Side-chain swaps in a minibinder for a hookworm SCP protein

The surface this binder covers is a patch of helices and neighboring loops on an SCP domain-containing protein from the hookworm Ancylostoma ceylanicum. A 65-residue minibinder meets it with its fourth strand, its first helix and the loop between them. Every structure and outcome here reflects a prediction model's reading of the interface, and none was measured in a lab.

The target sequence is MAALTFTWMVFCVLPHLLSVAAPVRPRHGGENIPDCSLLGEKALGHGTRRHIVKRFARSNLAMRYDCNLEGFAFLELANHSYFKENLDIVTTTFERADADDFDIFGFIHNATSAWSASLNKMKSRTSYGCNYAKSIEGRYRLMCLYIRCWNGC

The starting binder is MNLDELEIEKEEVPDGEIYILRYRGVRIRVHKRGDKFTFIFLNSKPPLNIAWQAIQLFEEVLASQ

Computed backbone of the complex, before any changes:
Amino acid sequence: MAALTFTWMVFCVLPHLLSVAAPVRPRHGGENIPDCSLLGEKALGHGTRRHIVKRFARSNLAMRYDCNLEGFAFLELANHSYFKENLDIVTTTFERADADDFDIFGFIHNATSAWSASLNKMKSRTSYGCNYAKSIEGRYRLMCLYIRCWNGC
Amino acid sequence: MNLDELEIEKEEVPDGEIYILRYRGVRIRVHKRGDKFTFIFLNSKPPLNIAWQAIQLFEEVLASQ
């Protein structure tokens, strides 16, 4: 009987002390997931983009997701090429064979895990965007582009 | 986005065509070889949203031919 009363009293004091804490951002960088509908049919599904952003946030990189880079990744995957003559663009790619039960979320998980060392070396990159496609050879391919941007790219 | 603002210069070359796109200060060189495109941004730091719009408008022009 008396022990339960002590438990309640202690519980009431702790919430007061926690209310002084600075504003904490416990959320993944995902609350800044843009709407890439401007890309039309070239856009990733929103859930797919959200999963990518959550994975990148675990790398503690201060990169912002950019829908235009999602669009450029689509173009590169569709057999169009970029020359990097005047741009400092880095790319990462990840492929796997076709499978009966292809799972895009697992695919992204594996890709970002494989890239973790490379991503840790991208301290100066400010923006990124990704897309995926099934290649002509029947393989799934995820591609991400990374840039430095000083003036609202 | 405004198709009337897209300027296109075209040149035939031995293995395809070269296009120069100009749109709202963005300049893009495109080398078309069949169904393969190579895009070169001629600006050092192009506004990416404008560059994307230029490419989409260019695709519309090609589709209309």

Each variant makes one or two swaps in the incumbent, the best design so far, and is compared with it.

What happens with L48E, in the binder's helix? Predicted affinity is much lower. In the starting design, Leu48 rests against the target's Leu69, Phe72 and Ile147, while the glutamate variant cannot be placed reliably on the target. Those neighbors are all hydrophobic, so the likely problem is a carboxylate that must give up water with little to compensate. The starting design remains the incumbent.

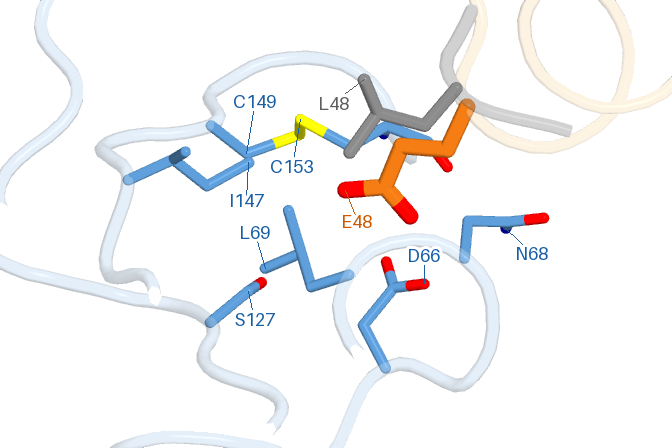
L48E is laid onto the earlier pose near target Leu69 and Ile147, with the old side chain gray, the new one orange and target residues blue. Dashes in these pictures mark polar contacts in a single prediction; the text counts only contacts that most of the models share.

How does F37Q, on the binder's strand, fare? Predicted binding is about the same. Phe37 lies against the target's His80 and forms a backbone hydrogen bond with its Ser81, whereas Gln37 only grazes the target's Asn79, His80 and Ser81. The aromatic ring seems dispensable, but the swap offers no gain and is not kept.

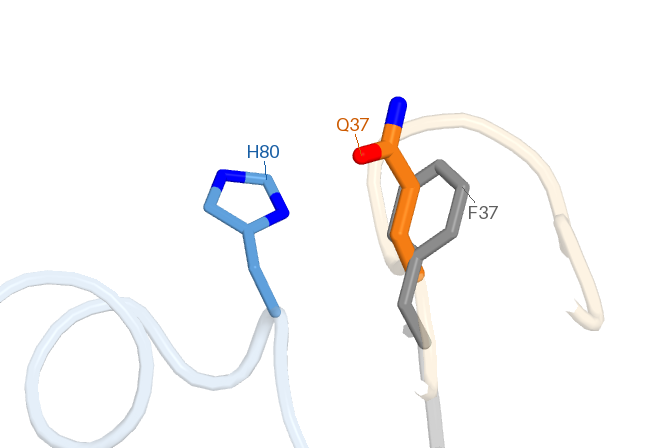
F37Q is shown beside target His80.

What follows from W52H in the helix? The swap is predicted to weaken binding. The binder's Trp52 spreads across the target's Leu39, Lys42, Gly71, Phe72 and Leu75, and with histidine no dependable pose emerges. Glycine has no side chain, which can leave room for a broad ring to lie against a helix. Histidine, smaller and more polar, probably covers that space poorly. Trp52 stays.

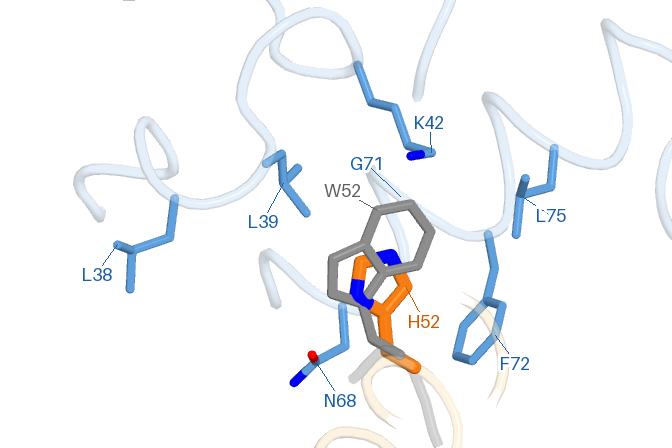
W52H appears among target Leu39, Lys42, Gly71, Phe72 and Leu75.

Suppose K45F in the loop is paired with W52V? Predicted affinity drops sharply. The incumbent's Lys45 leans on the target's Trp150 and its Trp52 covers the helical patch, but the variant's position is too uncertain to assign contacts. Valine is far too short to replace an indole ring, which fits the histidine result, although the loop swap may share the blame. Both are dropped.

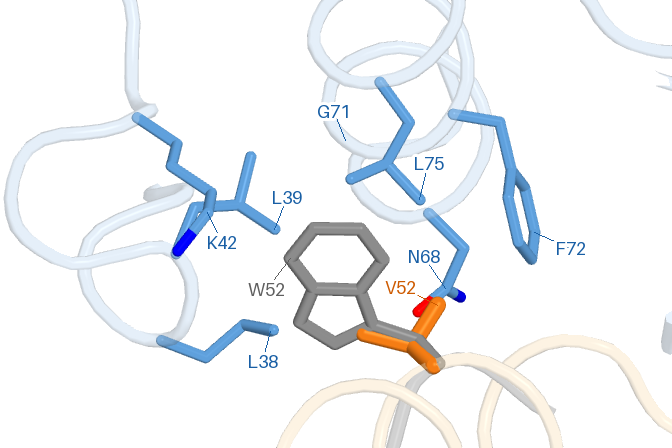
W52V is overlaid on the earlier pose, with target Leu39, Gly71, Phe72 and Leu75 around it.

What does L48Q do? It is predicted to weaken binding greatly. The binder's Leu48 contacts with target Leu69, Phe72 and Ile147 give way to an unresolved pose. Glutamine is neutral, so charge alone cannot explain the glutamate result. More likely, this part of the target accommodates a polar tip poorly, charged or not. The incumbent stands.

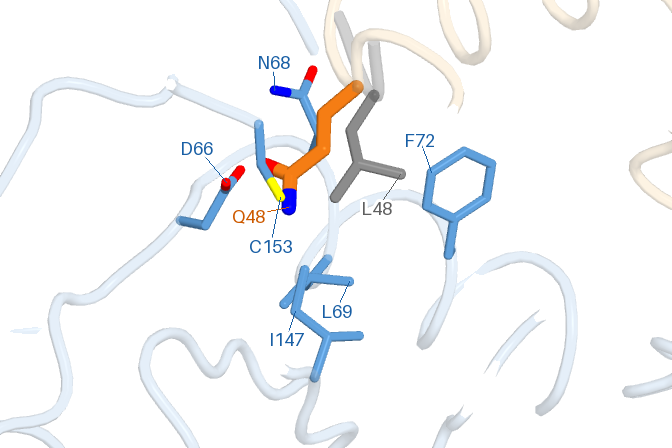
L48Q is set on the earlier pose next to target Leu69, Phe72 and Ile147.

How do K45W in the loop and E59Y in the helix work together? Predicted affinity is far lower, and the model finds no trustworthy arrangement. In the incumbent, Lys45 touches the target's Trp150 and Glu59 makes a salt bridge with the target's Lys42. Tyrosine cannot supply that charge pairing, and tryptophan replaces a flexible chain with a rigid ring. Either could be responsible, and neither is retained.

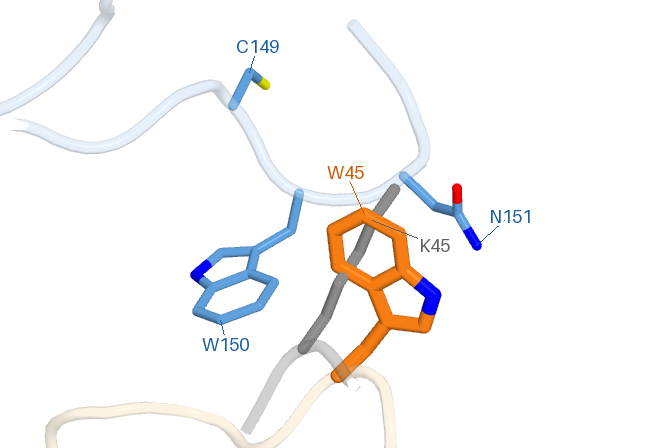
K45W is shown by target Cys149, Trp150 and Asn151.

What is the effect of F37L on the strand? The swap is predicted to strengthen binding. The binder's Leu37 keeps the backbone hydrogen bond with target Ser81 but gives up the ring's contact with target His80. Elsewhere, the binder's Gln56 gains a hydrogen bond to target Lys42. A compact hydrophobic side chain may let the binder settle a little differently while preserving the backbone pairing, which glutamine does not hold. This variant becomes the incumbent.

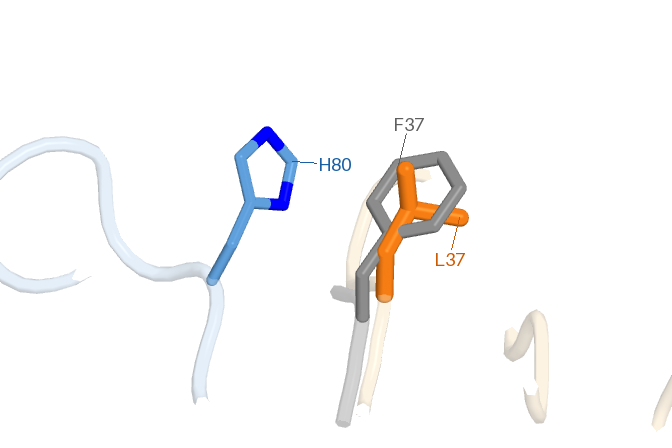
F37L is drawn with target His80.

Does I40Y, farther along the strand, change anything? Predicted affinity is essentially unchanged. The binder's Ile40 has no consistent contact with the target, while Tyr40 reaches target Phe83, and the binder's Ile55 picks up target Phe72. Added hydrophobic contact evidently need not improve a prediction, and the contacts do not show why. Ile40 is retained.

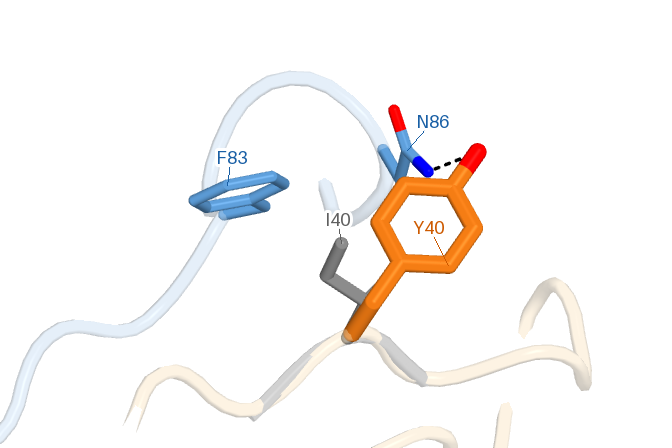
I40Y is shown near target Phe83 and Asn86, with the old binder laid onto the new pose.

What about P46H in the loop with Q56A in the helix? The pair is predicted to weaken binding severely. The incumbent's Pro46 sits against target Leu87 and its Gln56 hydrogen-bonds to target Lys42, while the variant has no well-defined pose. Removing proline may loosen the loop, and alanine has no side-chain group for a hydrogen bond. The two effects cannot be separated, and both swaps are discarded.

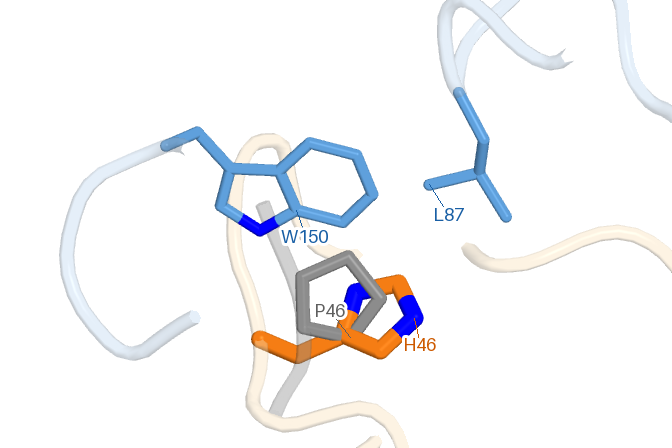
P46H is placed on the earlier pose alongside target Leu87 and Trp150.

Where does K36M, on the strand, lead? Predicted affinity is lower. The binder's Lys36 only skims target Asn79 and His80, and Met36 skims Asn79 alone. So small a contact change hardly explains the loss, though a position this exposed may be better served by a water-friendly side chain. The incumbent is unchanged.

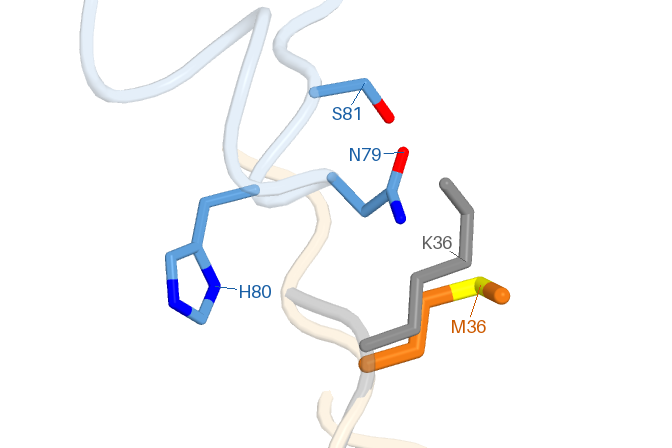
K36M appears beside target Asn79, His80 and Ser81.

And if I40Y is combined with L48I? Predicted binding holds about level. In the current incumbent, Leu48 contacts target Leu69, Phe72 and Trp150, and Ile48 keeps these and adds target Asn68. The binder's Tyr40 again meets target Phe83, while its Trp52 gains target Asn68 and its Ile55 gains target Phe72. Since I40Y alone makes little difference, isoleucine appears tolerated at binder position 48, probably because it matches leucine in size and hydrophobicity. Neither swap is adopted.

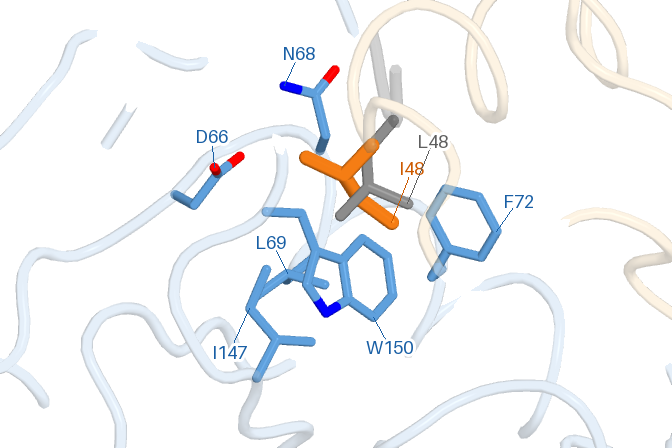
L48I is shown among target Asn68, Leu69, Phe72, Ile147 and Trp150.

How does K36L compare with the incumbent? It is predicted to weaken binding. The binder's Leu36 presses on target Asn79, which lysine merely brushes, and its Ile55 gains target Phe72. As with methionine, a plausible reading is that a hydrophobic group is poorly suited to this polar rim, even when it makes closer contact. The swap is set aside.

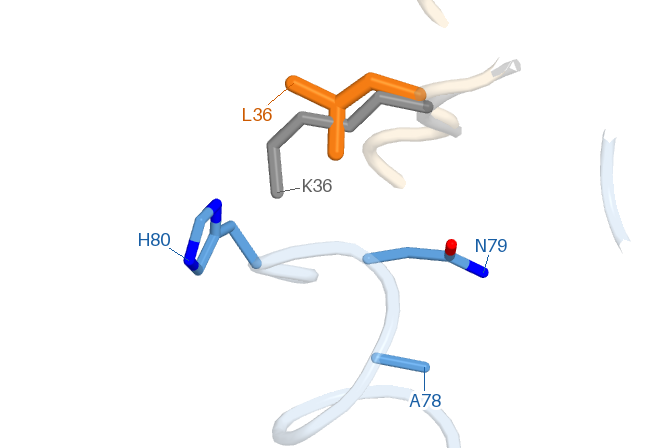
K36L is drawn near target Ala78, Asn79 and His80, with the old binder overlaid on the new pose.

What comes of K36E on the strand together with N49S in the helix? Predicted affinity is much higher. The binder's Glu36 loses lysine's faint contact with target Asn79 and His80, and Ser49 only grazes target Asn68, as asparagine does. The larger changes lie elsewhere. The binder's Leu37 now rests on target Tyr82, its Thr38 meets target Glu85, and its Phe39 forms a backbone hydrogen bond with target Tyr82. Meanwhile, binder Phe41 and Pro46 leave target Leu87, and binder Ile55 leaves target Leu75.

The strand thus appears to pair with the target's loop in a shifted register. The swaps may favor this indirectly, but their own contacts do not explain it, and neither can be credited alone. Both are carried into the new incumbent.

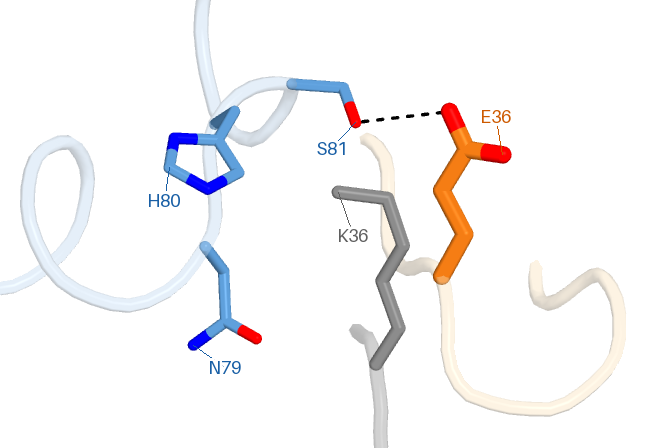
K36E is shown with target Asn79, His80 and Ser81.

What do L37W and F39M, both on the strand, bring? Together they are predicted to weaken binding substantially. The incumbent's Leu37 and Phe39 both lie on target Tyr82, and Phe39 also touches target Phe83 and hydrogen-bonds through its backbone to target Tyr82 and Asn86. In the variant, Trp37 moves to target His80, Met39 contacts target Phe72 and Tyr82, and both form backbone hydrogen bonds with target Ser81.

The binder's Glu59 regains its salt bridge with target Lys42, but its Thr38, Phe41 and Ile55 lose target Glu85, Asn86 and Phe83, respectively. This resembles the starting arrangement, suggesting that the bulkier ring at 37, the missing ring at 39, or both undo the newer pairing. The incumbent stays.

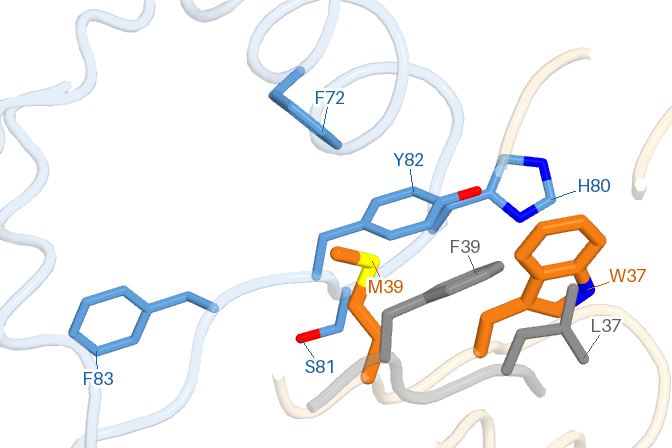
L37W and F39M appear with target Phe72, His80, Ser81, Tyr82 and Phe83.

How does L37E on the strand fare with L48F in the helix? Predicted affinity falls a long way, and no reliable pose remains. The incumbent's Leu37 lies on target Tyr82, and its Leu48 now fits against target Asn68, Leu69 and Ile147. Glutamate would bring a charge to an aromatic face, while phenylalanine may be too large for a site that accepts leucine and isoleucine. Either could account for the loss, and neither is kept.

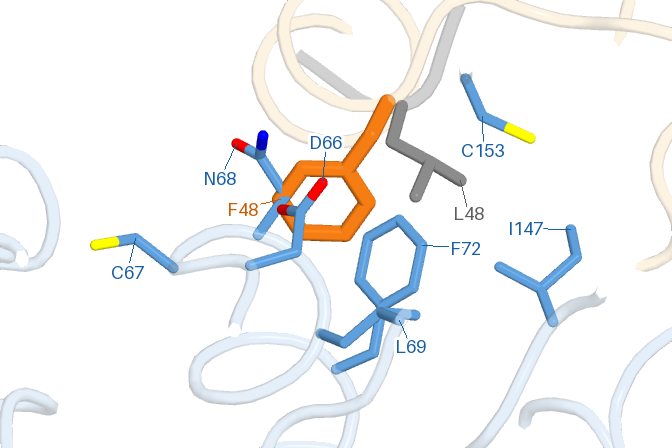
L48F is superimposed on the earlier pose near target Asn68, Leu69, Phe72 and Ile147.

What results from S49V and A51S, both in the helix? They are predicted to weaken binding markedly. In the incumbent, Ser49 lightly touches target Asn68 and Ala51 lightly touches target Phe72, and the variant cannot be positioned with confidence. Such slight contacts explain little. Valine and serine both favor helices less than alanine does, so the pair may disturb the helix that presents the binder's Leu48 and Trp52. Both are left out.

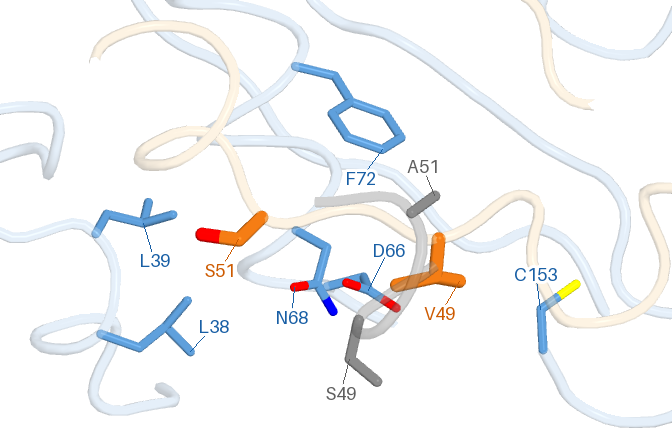
S49V and A51S are laid onto the earlier pose, with target Leu38, Leu39, Asn68 and Phe72 nearby.

The best design overall carries K36E, F37L and N49S. Its modelled interface is confident, and its predicted affinity is far higher than that of the starting binder.

Its sequence is MNLDELEIEKEEVPDGEIYILRYRGVRIRVHKRGDELTFIFLNSKPPLSIAWQAIQLFEEVLASQ

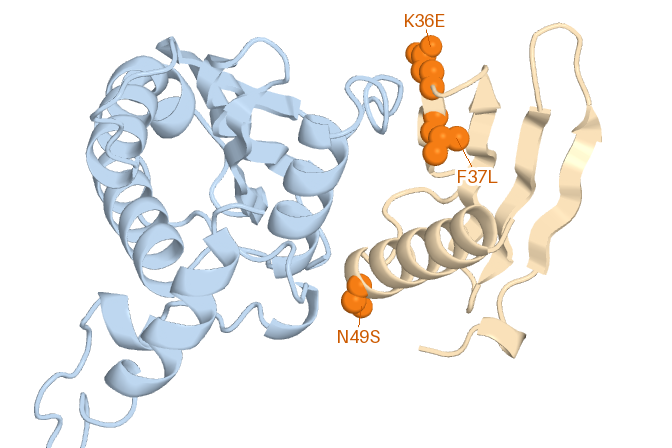
The final complex shows the target in pale blue, the binder in pale orange and the side chains that differ from the start as orange spheres.

On the target's helical patch, the predictions favor two hydrophobic anchors. Binder position 48 wants a medium aliphatic side chain, leucine or isoleucine, near target Asn68, Leu69 and Ile147. Position 52 wants tryptophan's broad ring over target Leu39, Gly71, Phe72 and Leu75.

Along the target's loop, the favored design pairs its strand backbone with target Tyr82 and Asn86. Binder Leu37 rests on target Tyr82, and binder Phe39, Phe41 and Ile55 gather around target Phe83. At the edges, binder Lys45 meets target Trp150, while binder Gln56 and Glu59 hydrogen-bond to target Lys42 and Tyr82, respectively. Binder Glu36 and Ser49 are favored as a pair despite making little contact.

The predictions argue against polar side chains at binder position 48, smaller ones at 52 and hydrophobic ones at 36. Aromatics at 45 or 48, tryptophan or glutamate at 37, and replacements at 39, 46, 51, 56 or 59 also warrant caution, as does valine at 49, though each of these fares poorly only as half of a pair and is untested alone.